# Reading a minibinder interface on a TonB family protein

The target is a TonB family protein from Leyella lascolaii, or possibly one domain of it: MKRFLMMAVAVMMMTLTANAQTAKEQKDKVYDVCEVLPEYPGGTIALMKFLGENVVYPPEAAKRKEQGRVLVGFVVEKDGSISDTEILTHATPALDEAAVATVKKMPRWKPGMQDGKKVRVKFSVPITFRLK

The starting design is an 84-residue minibinder: SMSLKELSEEVKRAVDNPNSTLEDVVESFRRLVEEVARRGITKYQKKDVVQGLLSAYAYFSAMAPDLKEIKRLLKKLLELIKKV

Co-folded model of the target and the binder:
């Protein structure tokens, strides 16, 4: 009697702790993919337009003839704010800084959705610096 | 056949490779667009395709903004992903 009850309680406690850990992980999780992709206001066309209009070629980088591509990663939060900005592909320090500054100008996005809930989603945008 | 994720990554690699010609990037992007048109995409594949599109667009805007084939491919892909 006591051994079966203690084993049943232990199994139940292990199940409860596993469920709590799984729930916490899902709350803090950053999704790579989800049912509804986060969206820049006005969609992909509007994002492309924003990036083209808001990239500032640093004058000193242009004088030095620095060129390259910067890939900027970030998280679209549940409230649509942008966080955890990081450079995934570097060009030069000046171009990298300009690319991050461009991403930080973005308005709130429409957040991603999974199972009817807003989720944190990883996204990235490329910024190309080329002299014409 | 390659997955849409792999095709999108091929576009990114072509853009990132300093030895790529414009034709190399256009070909990688064309392959992505044609596969999306042929099989469609799921909502779970949309991010990979959008990120491939953005990589190609950033390159084309800098390198070849006025080419008719590029404009056609961009418009086609934008319309295909809009439905998803």
């Amino acid at each position: 009697m006591k051994r079966f009850l203690m084993m049943a309680v232990a199994v139940m406690m292990m199940t409860l702790t596993a469920n709590a850990q799984t729930a916490k992980e899902q709350k803090d999780k950053v999704y790579d993919v989800c049912e509804v992709l986060p969206e820049y206001p006005g969609g992909t066309i509007a994002l492309m337009k924003f990036l083209g209009e808001n990239v500032v070629y640093p004058p000193e980088a242009a004088k030095r003839k620095e060129q390259g591509r910067v890939l900027v990663g970030f998280v679209v939060e549940k409230d649509g704010s942008i966080s955890d900005t990081e450079i995934l592909t570097h060009a030069t320090p000046a171009l990298d800084e300009a690319a991050v500054a461009t991403v930080k100008k973005m308005p709130r996005w429409k957040p991603g959705m999974q199972d009817g809930k807003k989720v944190r989603v990883k996204f990235s945008v490329p910024i190309t610096f080329r002299l014409k | 056949s390659m997955s849409l994720k792999e095709l999108s990554e091929e576009v990114k690699r072509a853009v990132d490779n300093p030895n790529s010609t414009l034709e190399d990037v256009v070909e990688s992007f064309r392959r992505l667009v044609e596969e999306v048109a042929r099989r469609g995409i799921t909502k779970y594949q949309k991010k990979d395709v959008v990120q491939g599109l953005l990589s190609a667009y950033a390159y084309f805007s800098a390198m070849a903004p006025d080419l008719k084939e590029i404009k056609r491919l961009l418009k086609k892909l934008l319309e295909l992903i809009k439905k998803v």

The site on the target combines a helical patch (Thr44, Ile45, Leu47, Met48), a strand surface (Arg69 and Lys122 through Thr128), and loops bearing Asp32, Cys34, Glu35, Leu37 and Arg130. The binder lays its third helix across this site, with support from its first and fourth. All structures and changes in binding here come from computation, and none has been measured.

Each mutant is built from the current lead, the best design so far, and compared with it.

## 1. Q51E+A62R

Does binding survive Q51E+A62R intact?

Result: No, it is predicted to weaken greatly. In the binder's third helix, Gln51 grazes target Phe123 and Ser124, while Ala62 rests on target Thr128 and Arg130. The mutant has no reliable pose. A long, positive side chain beside target Arg130 may be unwelcome, though either replacement could be responsible.

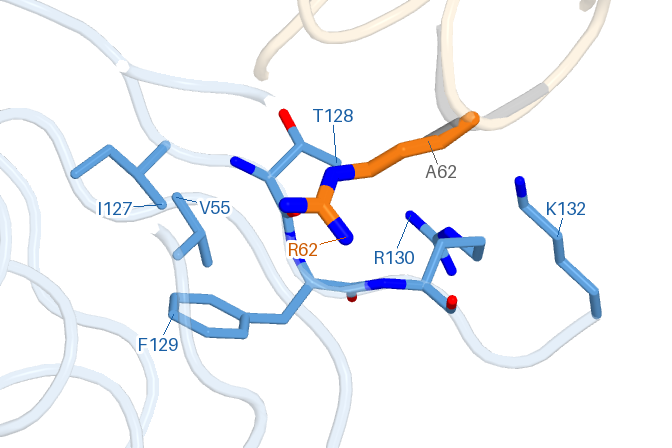
A62R is overlaid on the earlier pose near target Thr128 and Arg130, with the old side chain gray, the new one orange and target residues blue. Each close-up shows one of several predicted models, with close polar atoms joined by dashes; the description keeps to bonds found in a majority of the models.

## 2. K46Q+L78M

Compared with the current lead, does K46Q+L78M improve binding?

Result: No, predicted binding declines sharply. Binder Gln46 touches target Leu37 as lysine did. On the fourth helix, Met78 keeps target Ile45 and Met48 but loses Thr44, while binder Leu54 gains target Met48. These small shifts do not explain so large a drop.

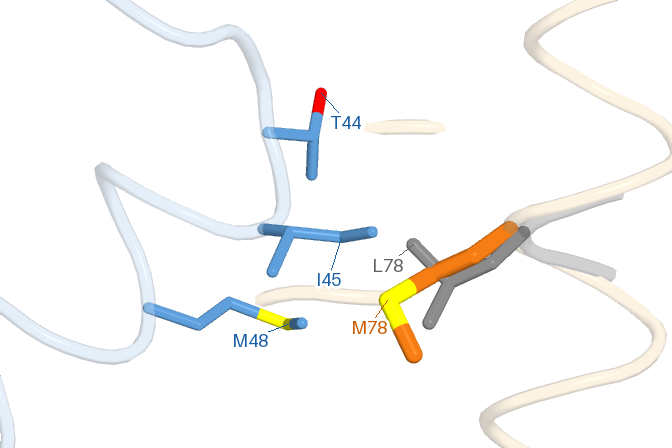
L78M is shown with target Thr44, Ile45 and Met48.

## 3. K43I+Y57R

Does K43I+Y57R damage the interface?

Result: Yes, binding is expected to suffer badly. Binder Lys43 lies against target Glu35, and binder Tyr57 against target Met48. The mutant cannot be placed with confidence. Plausibly, it hurts to remove a positive charge beside an acid while adding one beside a greasy methionine.

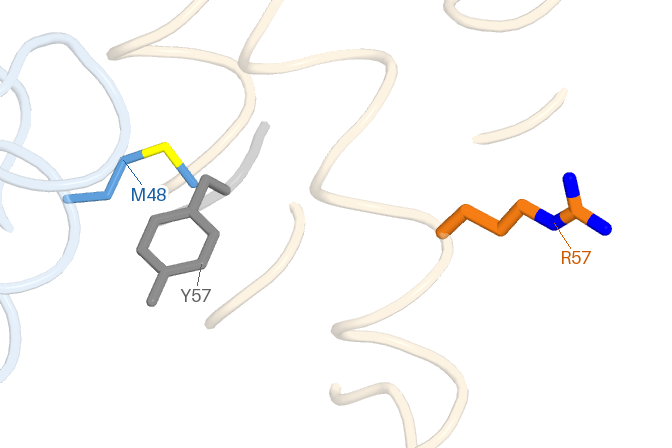
Y57R is overlaid on the earlier pose beside target Met48.

## 4. A58D+M63Y

Before A58D+M63Y goes on an order sheet, does it hurt binding?

Result: No, it is predicted to help. Binder Ala58 simply rests on target Pro126. Asp58 keeps that contact, adds Ile127 and Thr128, forms a salt bridge with Arg69, and hydrogen-bonds to both the backbone and side chain of Thr128. Binder Tyr63 leans on target Arg130 as methionine did, and the backbone of binder Ala62 gains a hydrogen bond to that arginine.

A short carboxylate seems well suited to this cluster of hydrogen-bond donors, although its contribution is not separated from the tyrosine's. Both replacements carry forward into the new lead.

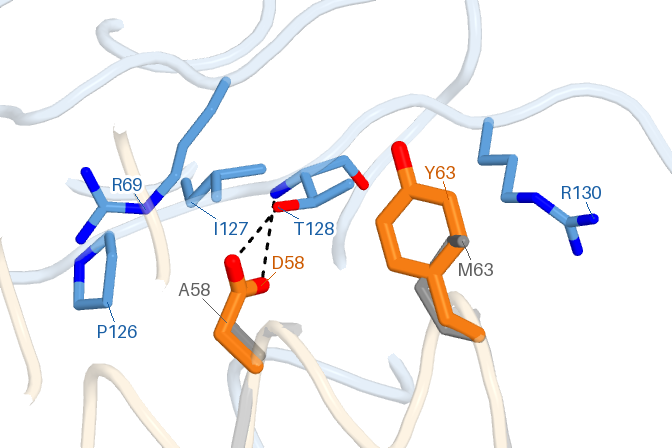
A58D+M63Y is shown with target Arg69, Pro126, Ile127, Thr128 and Arg130.

## 5. K43E+D58E

Is it true that K43E+D58E would impair recognition of the target?

Result: True, modelled recognition is severely impaired. Binder Glu58 still hydrogen-bonds to target Thr128 but loses its backbone, along with Ile127 and the Arg69 salt bridge. The extra methylene may misplace the charge. Binder Glu43 gains target Val36 and a hydrogen bond to the Leu37 backbone, yet puts an acid beside Glu35. Binder Ala62 also loses its bond to target Arg130.

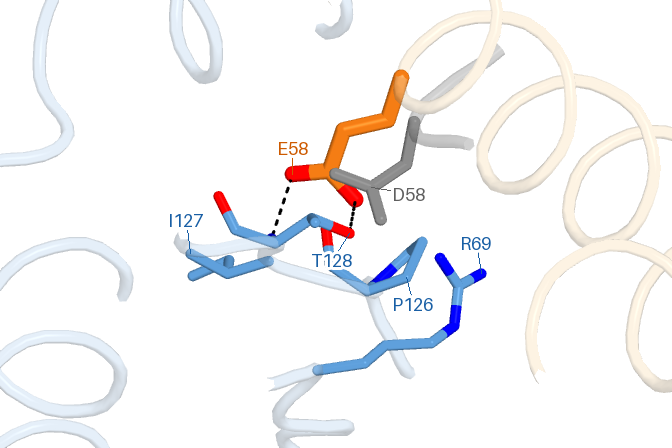
D58E is shown with target Arg69, Pro126, Ile127 and Thr128.

## 6. K47H+Y57L

Would the binder bind better or worse after K47H+Y57L?

Result: Worse, by prediction. Binder His47 preserves lysine's hydrogen bonds to the backbones of target Asp32 and Lys122, but not its salt bridge with Asp32. Histidine is mostly neutral, so the missing charge may matter. Binder Leu57 still meets target Met48, while binder Leu78 loses it. New contacts elsewhere, including binder Val50 on target Leu37, evidently do not compensate.

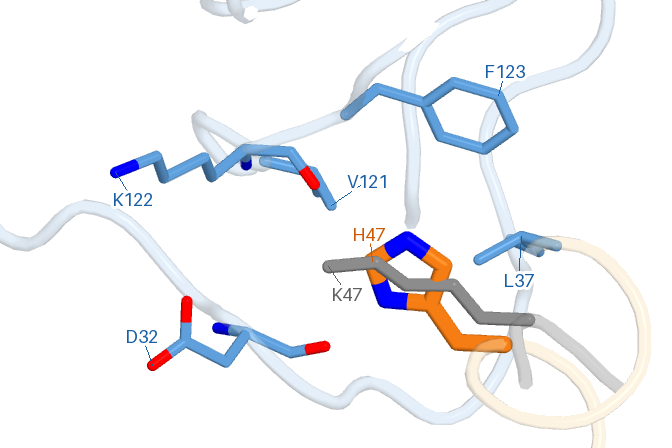
K47H is shown with target Asp32, Leu37, Lys122 and Phe123.

## 7. K46R+L53R

Does binding come through K46R+L53R intact?

Result: No, the prediction is far weaker binding, with no trustworthy pose. In the current lead, binder Lys46 rests on target Leu37, and binder Leu53 skims target Thr44 and Met48. Position 46 keeps its charge, so a new charge at 53, facing a largely nonpolar patch, is the more natural suspect.

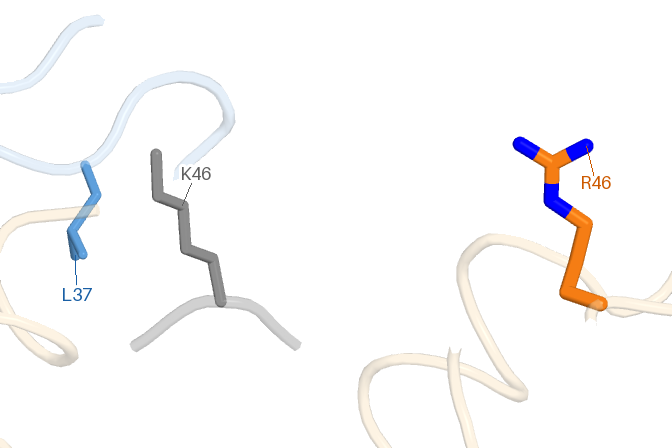
K46R is overlaid on the earlier pose beside target Leu37.

## 8. Y44F+Q51N

Does Y44F+Q51N bind better than the current lead?

Result: No, computed binding falls steeply. Binder Tyr44 covers target Val33, Cys34 and Glu35, whereas phenylalanine keeps only Val33. Binder Gln51 touches target Phe123 and hydrogen-bonds to Ser124, whereas the shorter asparagine only brushes Ser124 and Pro126. Both replacements look conservative, but the hydroxyl and the amide's reach may each matter.

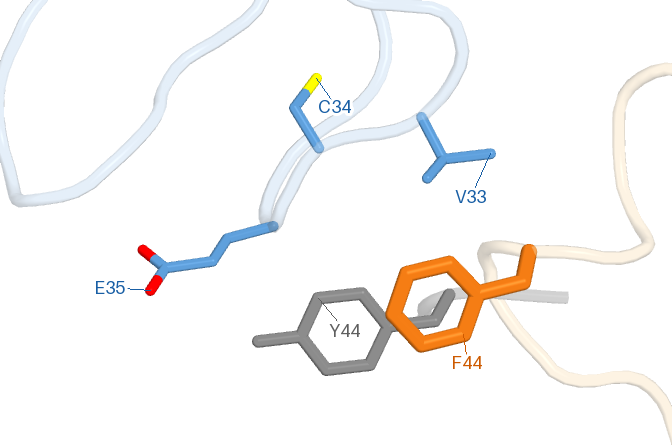
Y44F is shown with target Val33, Cys34 and Glu35.

## 9. S55N+Y63E

Is the interface harmed by S55N+Y63E?

Result: Yes, predicted binding suffers heavily, and no dependable pose emerges. Binder Ser55 sits at the edge of target Arg69 and Pro126, where asparagine might be crowded. Glu63 gives up the binder's ring against target Arg130, and its opposite charge does not rescue the pair.

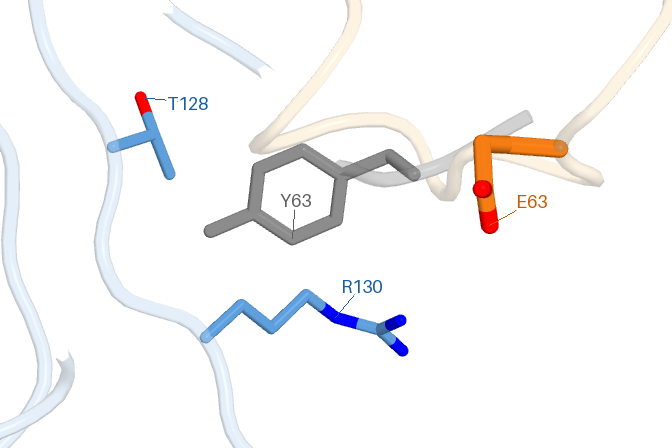
Y63E is overlaid on the earlier pose near target Thr128 and Arg130.

## 10. K12F+Q51T

Would ordering K12F+Q51T mean giving up some binding?

Result: Yes, a great deal in the model. On the binder's first helix, Lys12 hardly reaches target Leu71, while Phe12 settles against Arg69. Binder Thr51, like asparagine, loses the hydrogen bond to target Ser124, perhaps for lack of reach. Binder Leu54 gains some packing, but binder Tyr44 slips off target Cys34 and Glu35.

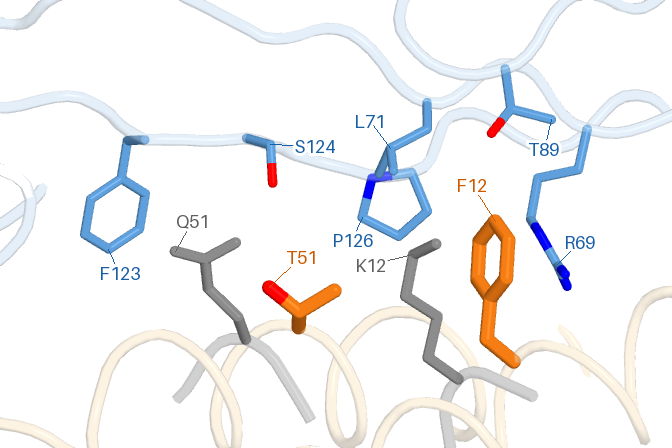
K12F+Q51T is shown with target Arg69, Leu71, Phe123, Ser124 and Pro126.

## 11. K46Q+Y63V

True or false: would K46Q+Y63V impair recognition?

Result: True, recognition is expected to be much poorer. Binder Gln46 still meets target Leu37, and Val63 still meets target Arg130, so the contacts offer no explanation. K46Q also appears in the much weaker second mutant, which casts suspicion on it without isolating it.

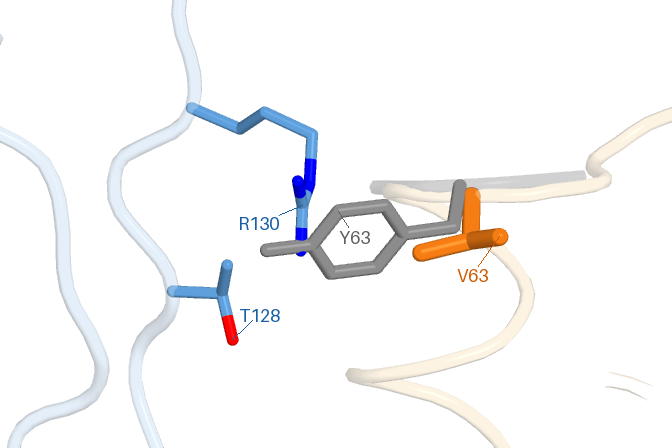
Y63V is shown with target Thr128 and Arg130.

## 12. D58Y+A62F

Is binding better or worse with D58Y+A62F?

Result: Much worse, apparently, as the prediction finds no convincing pose. Tyrosine removes the binder carboxylate that links target Arg69 and Thr128. Phenylalanine replaces a tiny alanine lying against target Thr128 and Arg130. The rings probably need more room than this end of the helix has.

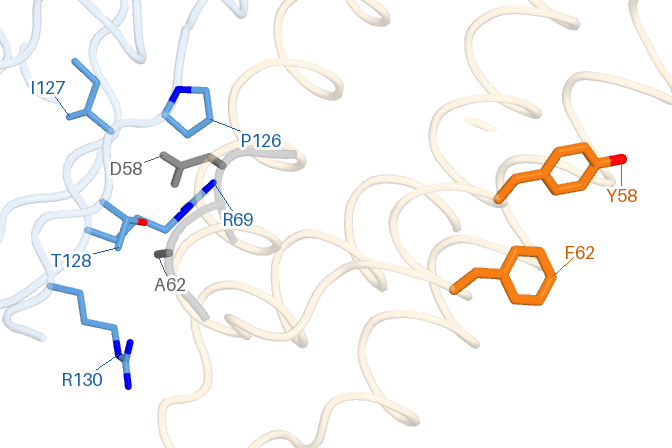
D58Y+A62F is overlaid on the earlier pose with target Arg69, Pro126, Thr128 and Arg130.

## 13. Q51E+Y63F

Does binding survive Q51E+Y63F undiminished?

Result: No, it is predicted to weaken. Binder Phe63 keeps a ring on target Arg130, but Glu51 only grazes target Phe123 and Ser124, with no hydrogen bond. Glutamate matches glutamine in length, so position 51 may need the neutral amide as well as the reach.

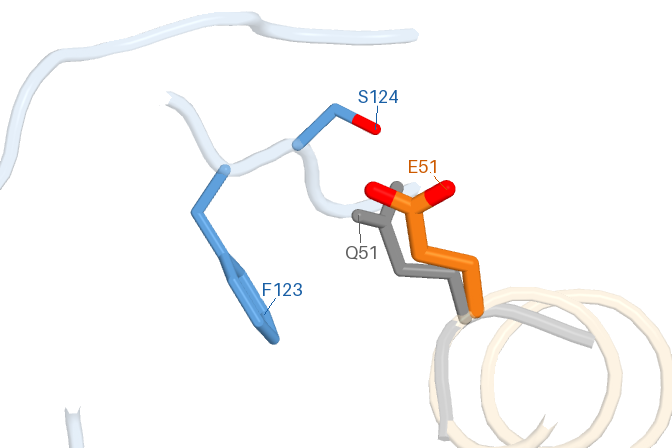
Q51E is shown with target Phe123 and Ser124.

## 14. Y44I+L53N

Does Y44I+L53N improve on the current lead?

Result: No, modelled binding declines drastically, and the pose is uncertain. Isoleucine removes the binder ring that covers target Val33, Cys34 and Glu35. Asparagine makes binder position 53 polar beside target Thr44 and Met48. Either could cost useful packing.

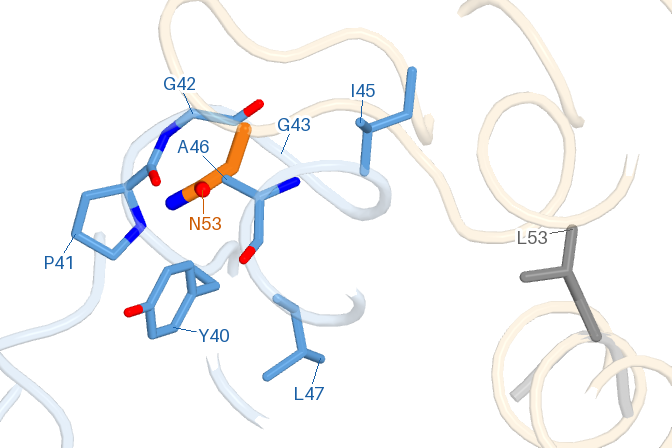
L53N is overlaid on the earlier pose near target Gly43, Ile45, Ala46 and Leu47.

## 15. L54W+D58Q

Does L54W+D58Q damage the interface?

Result: Yes, the predicted damage is severe, leaving no credible pose. Binder Leu54 nestles among target Leu47, Met48, Phe123 and Pro126, where tryptophan may be too large. Binder Gln58 lacks the charge for a salt bridge with target Arg69.

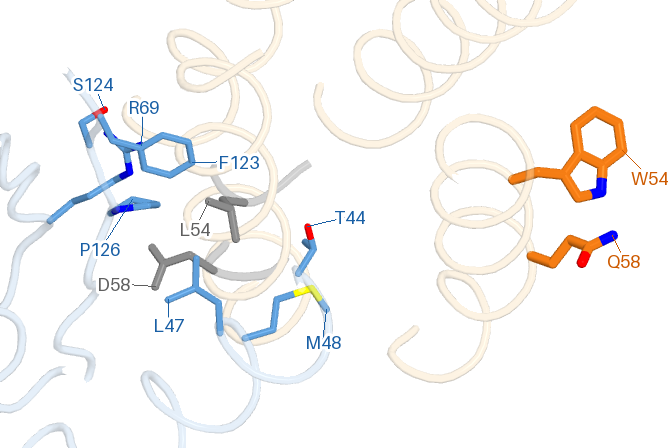
L54W+D58Q is overlaid on the earlier pose with target Leu47, Met48, Arg69, Phe123 and Pro126.

## 16. V15W+Y63E

Before anyone orders V15W+Y63E, does it hurt binding?

Result: Yes, computed binding suffers greatly. Binder Val15 rests on target Arg69, but Trp15 finds no lasting contact, and neighbouring Asp16 loses its salt bridge to that arginine. The pose shifts, and binder Tyr44 leaves target Cys34 and Glu35. Binder Glu63 does form a salt bridge with target Arg130, a reminder that an attractive new contact need not improve the whole interface.

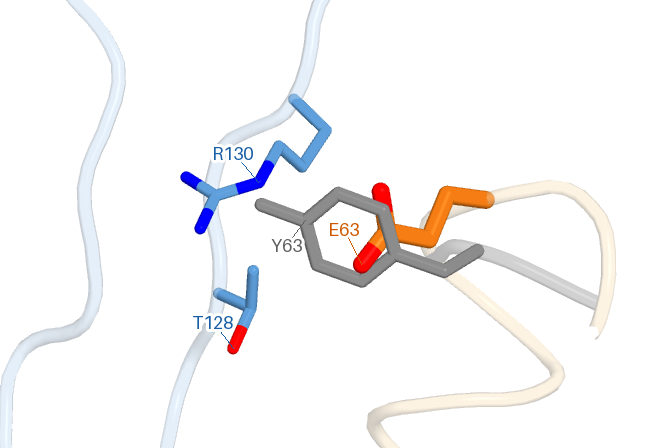
Y63E is shown with target Thr128 and Arg130.

## 17. A62V+Y63N

Is it fair to say that A62V+Y63N impairs recognition?

Result: Yes, predicted recognition is greatly impaired. The binder adopts a different pose, in which neither new residue holds on to the target. Their packing on target Thr128 and Arg130 is gone, as is the hydrogen bond from the binder backbone. Even valine may be too bulky at 62, though the lost ring at 63 could also be responsible.

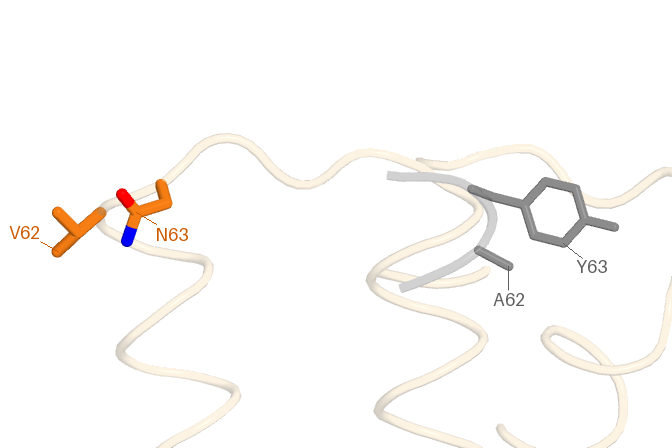
A62V+Y63N is shown with the earlier binder laid onto the mutant's pose, with no target residue near enough to draw.

## 18. L53F+L78N

Would the binder bind better or worse after L53F+L78N?

Result: Better, by prediction. Where binder Leu53 only skims the target helix, Phe53 lies against Thr44 and Ile45. Binder Asn78 keeps target Ile45 but gives up leucine's contacts with Thr44 and Met48. Elsewhere, binder Val50 gains target Leu37, binder Leu54 gains target Thr44, and binder Gln51 hydrogen-bonds to the backbone of target Ser124.

The ring may take over packing that position 78 surrenders, though neither replacement is tested alone. Both carry forward into the new lead.

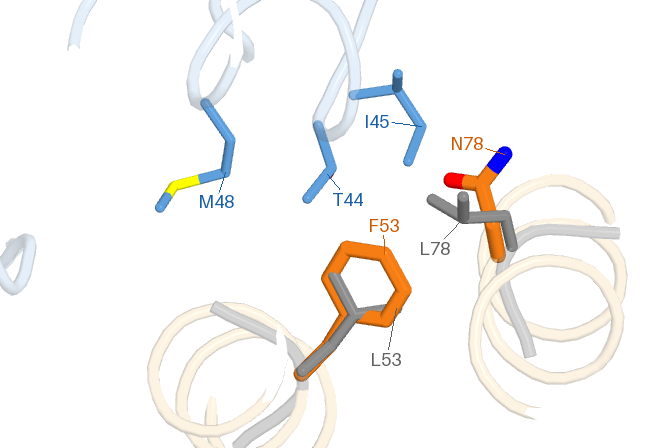
L53F+L78N is shown with target Thr44, Ile45 and Met48.

## 19. S55P+N78Y

Does binding survive S55P+N78Y intact?

Result: No, it is expected to weaken sharply. In the current lead, binder Ser55 hydrogen-bonds to target Arg69. Proline loses that bond and tends to distort helices, making it the likelier cause. Binder Tyr78 adds target Thr44 to its contact with Ile45, but binder Ala62 no longer packs against target Arg130.

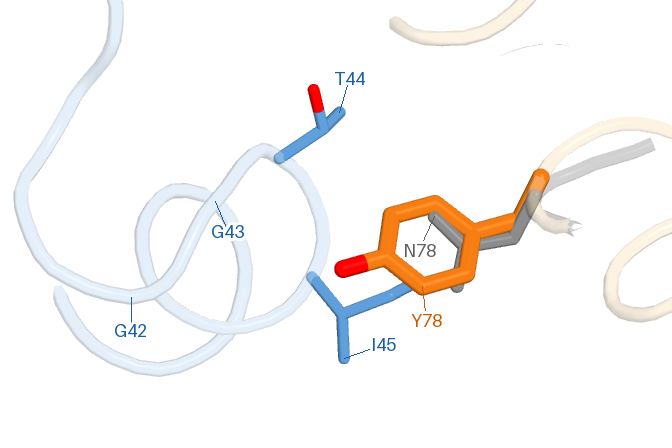
N78Y is shown with target Gly42, Gly43, Thr44 and Ile45.

## The best design

Mutant 18 is the best overall, carrying L53F+A58D+M63Y+L78N. It is predicted to bind far better than the starting design, with a confidently modelled interface.

Its sequence is: SMSLKELSEEVKRAVDNPNSTLEDVVESFRRLVEEVARRGITKYQKKDVVQGFLSAYDYFSAYAPDLKEIKRLLKKLNELIKKV

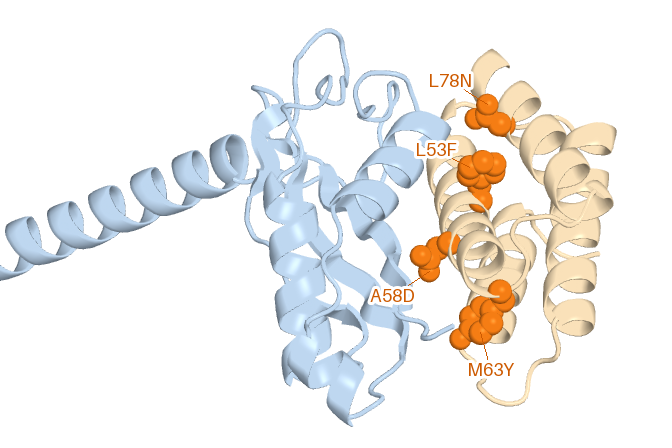
The whole final complex is shown with the target pale blue, the binder pale orange, and side chains that differ from the start as orange spheres.

## What this target wants

Because replacements come in pairs, preferences at single positions remain inferences. The predictions favor a binder whose third helix has a nonpolar middle: Leu54 against target Leu47, Met48, Phe123 and Pro126, with Phe53 and Tyr57 covering the target helix. Alongside Phe53, a small polar residue is accepted at binder position 78.

Around target Arg69 and Thr128, they favor a short acid at binder position 58, supported on the arginine by Val15, Asp16 and Ser55. Near target Arg130, they favor tiny Ala62 beside aromatic Tyr63. Binder Gln51 offers a long, neutral amide to target Ser124. Toward the target's acidic loop, they favor binder Lys47 for Asp32, Lys43 and Tyr44 for Glu35 and its neighbours, and Lys46 over Leu37.

The predictions argue against extra bulk at binder positions 15, 54 and 62, polar or charged side chains at 53, arginine at 57, and proline within the third helix. They also discourage lengthening or neutralizing Asp58, shortening or charging Gln51, and removing the positive charges that face the acidic loop.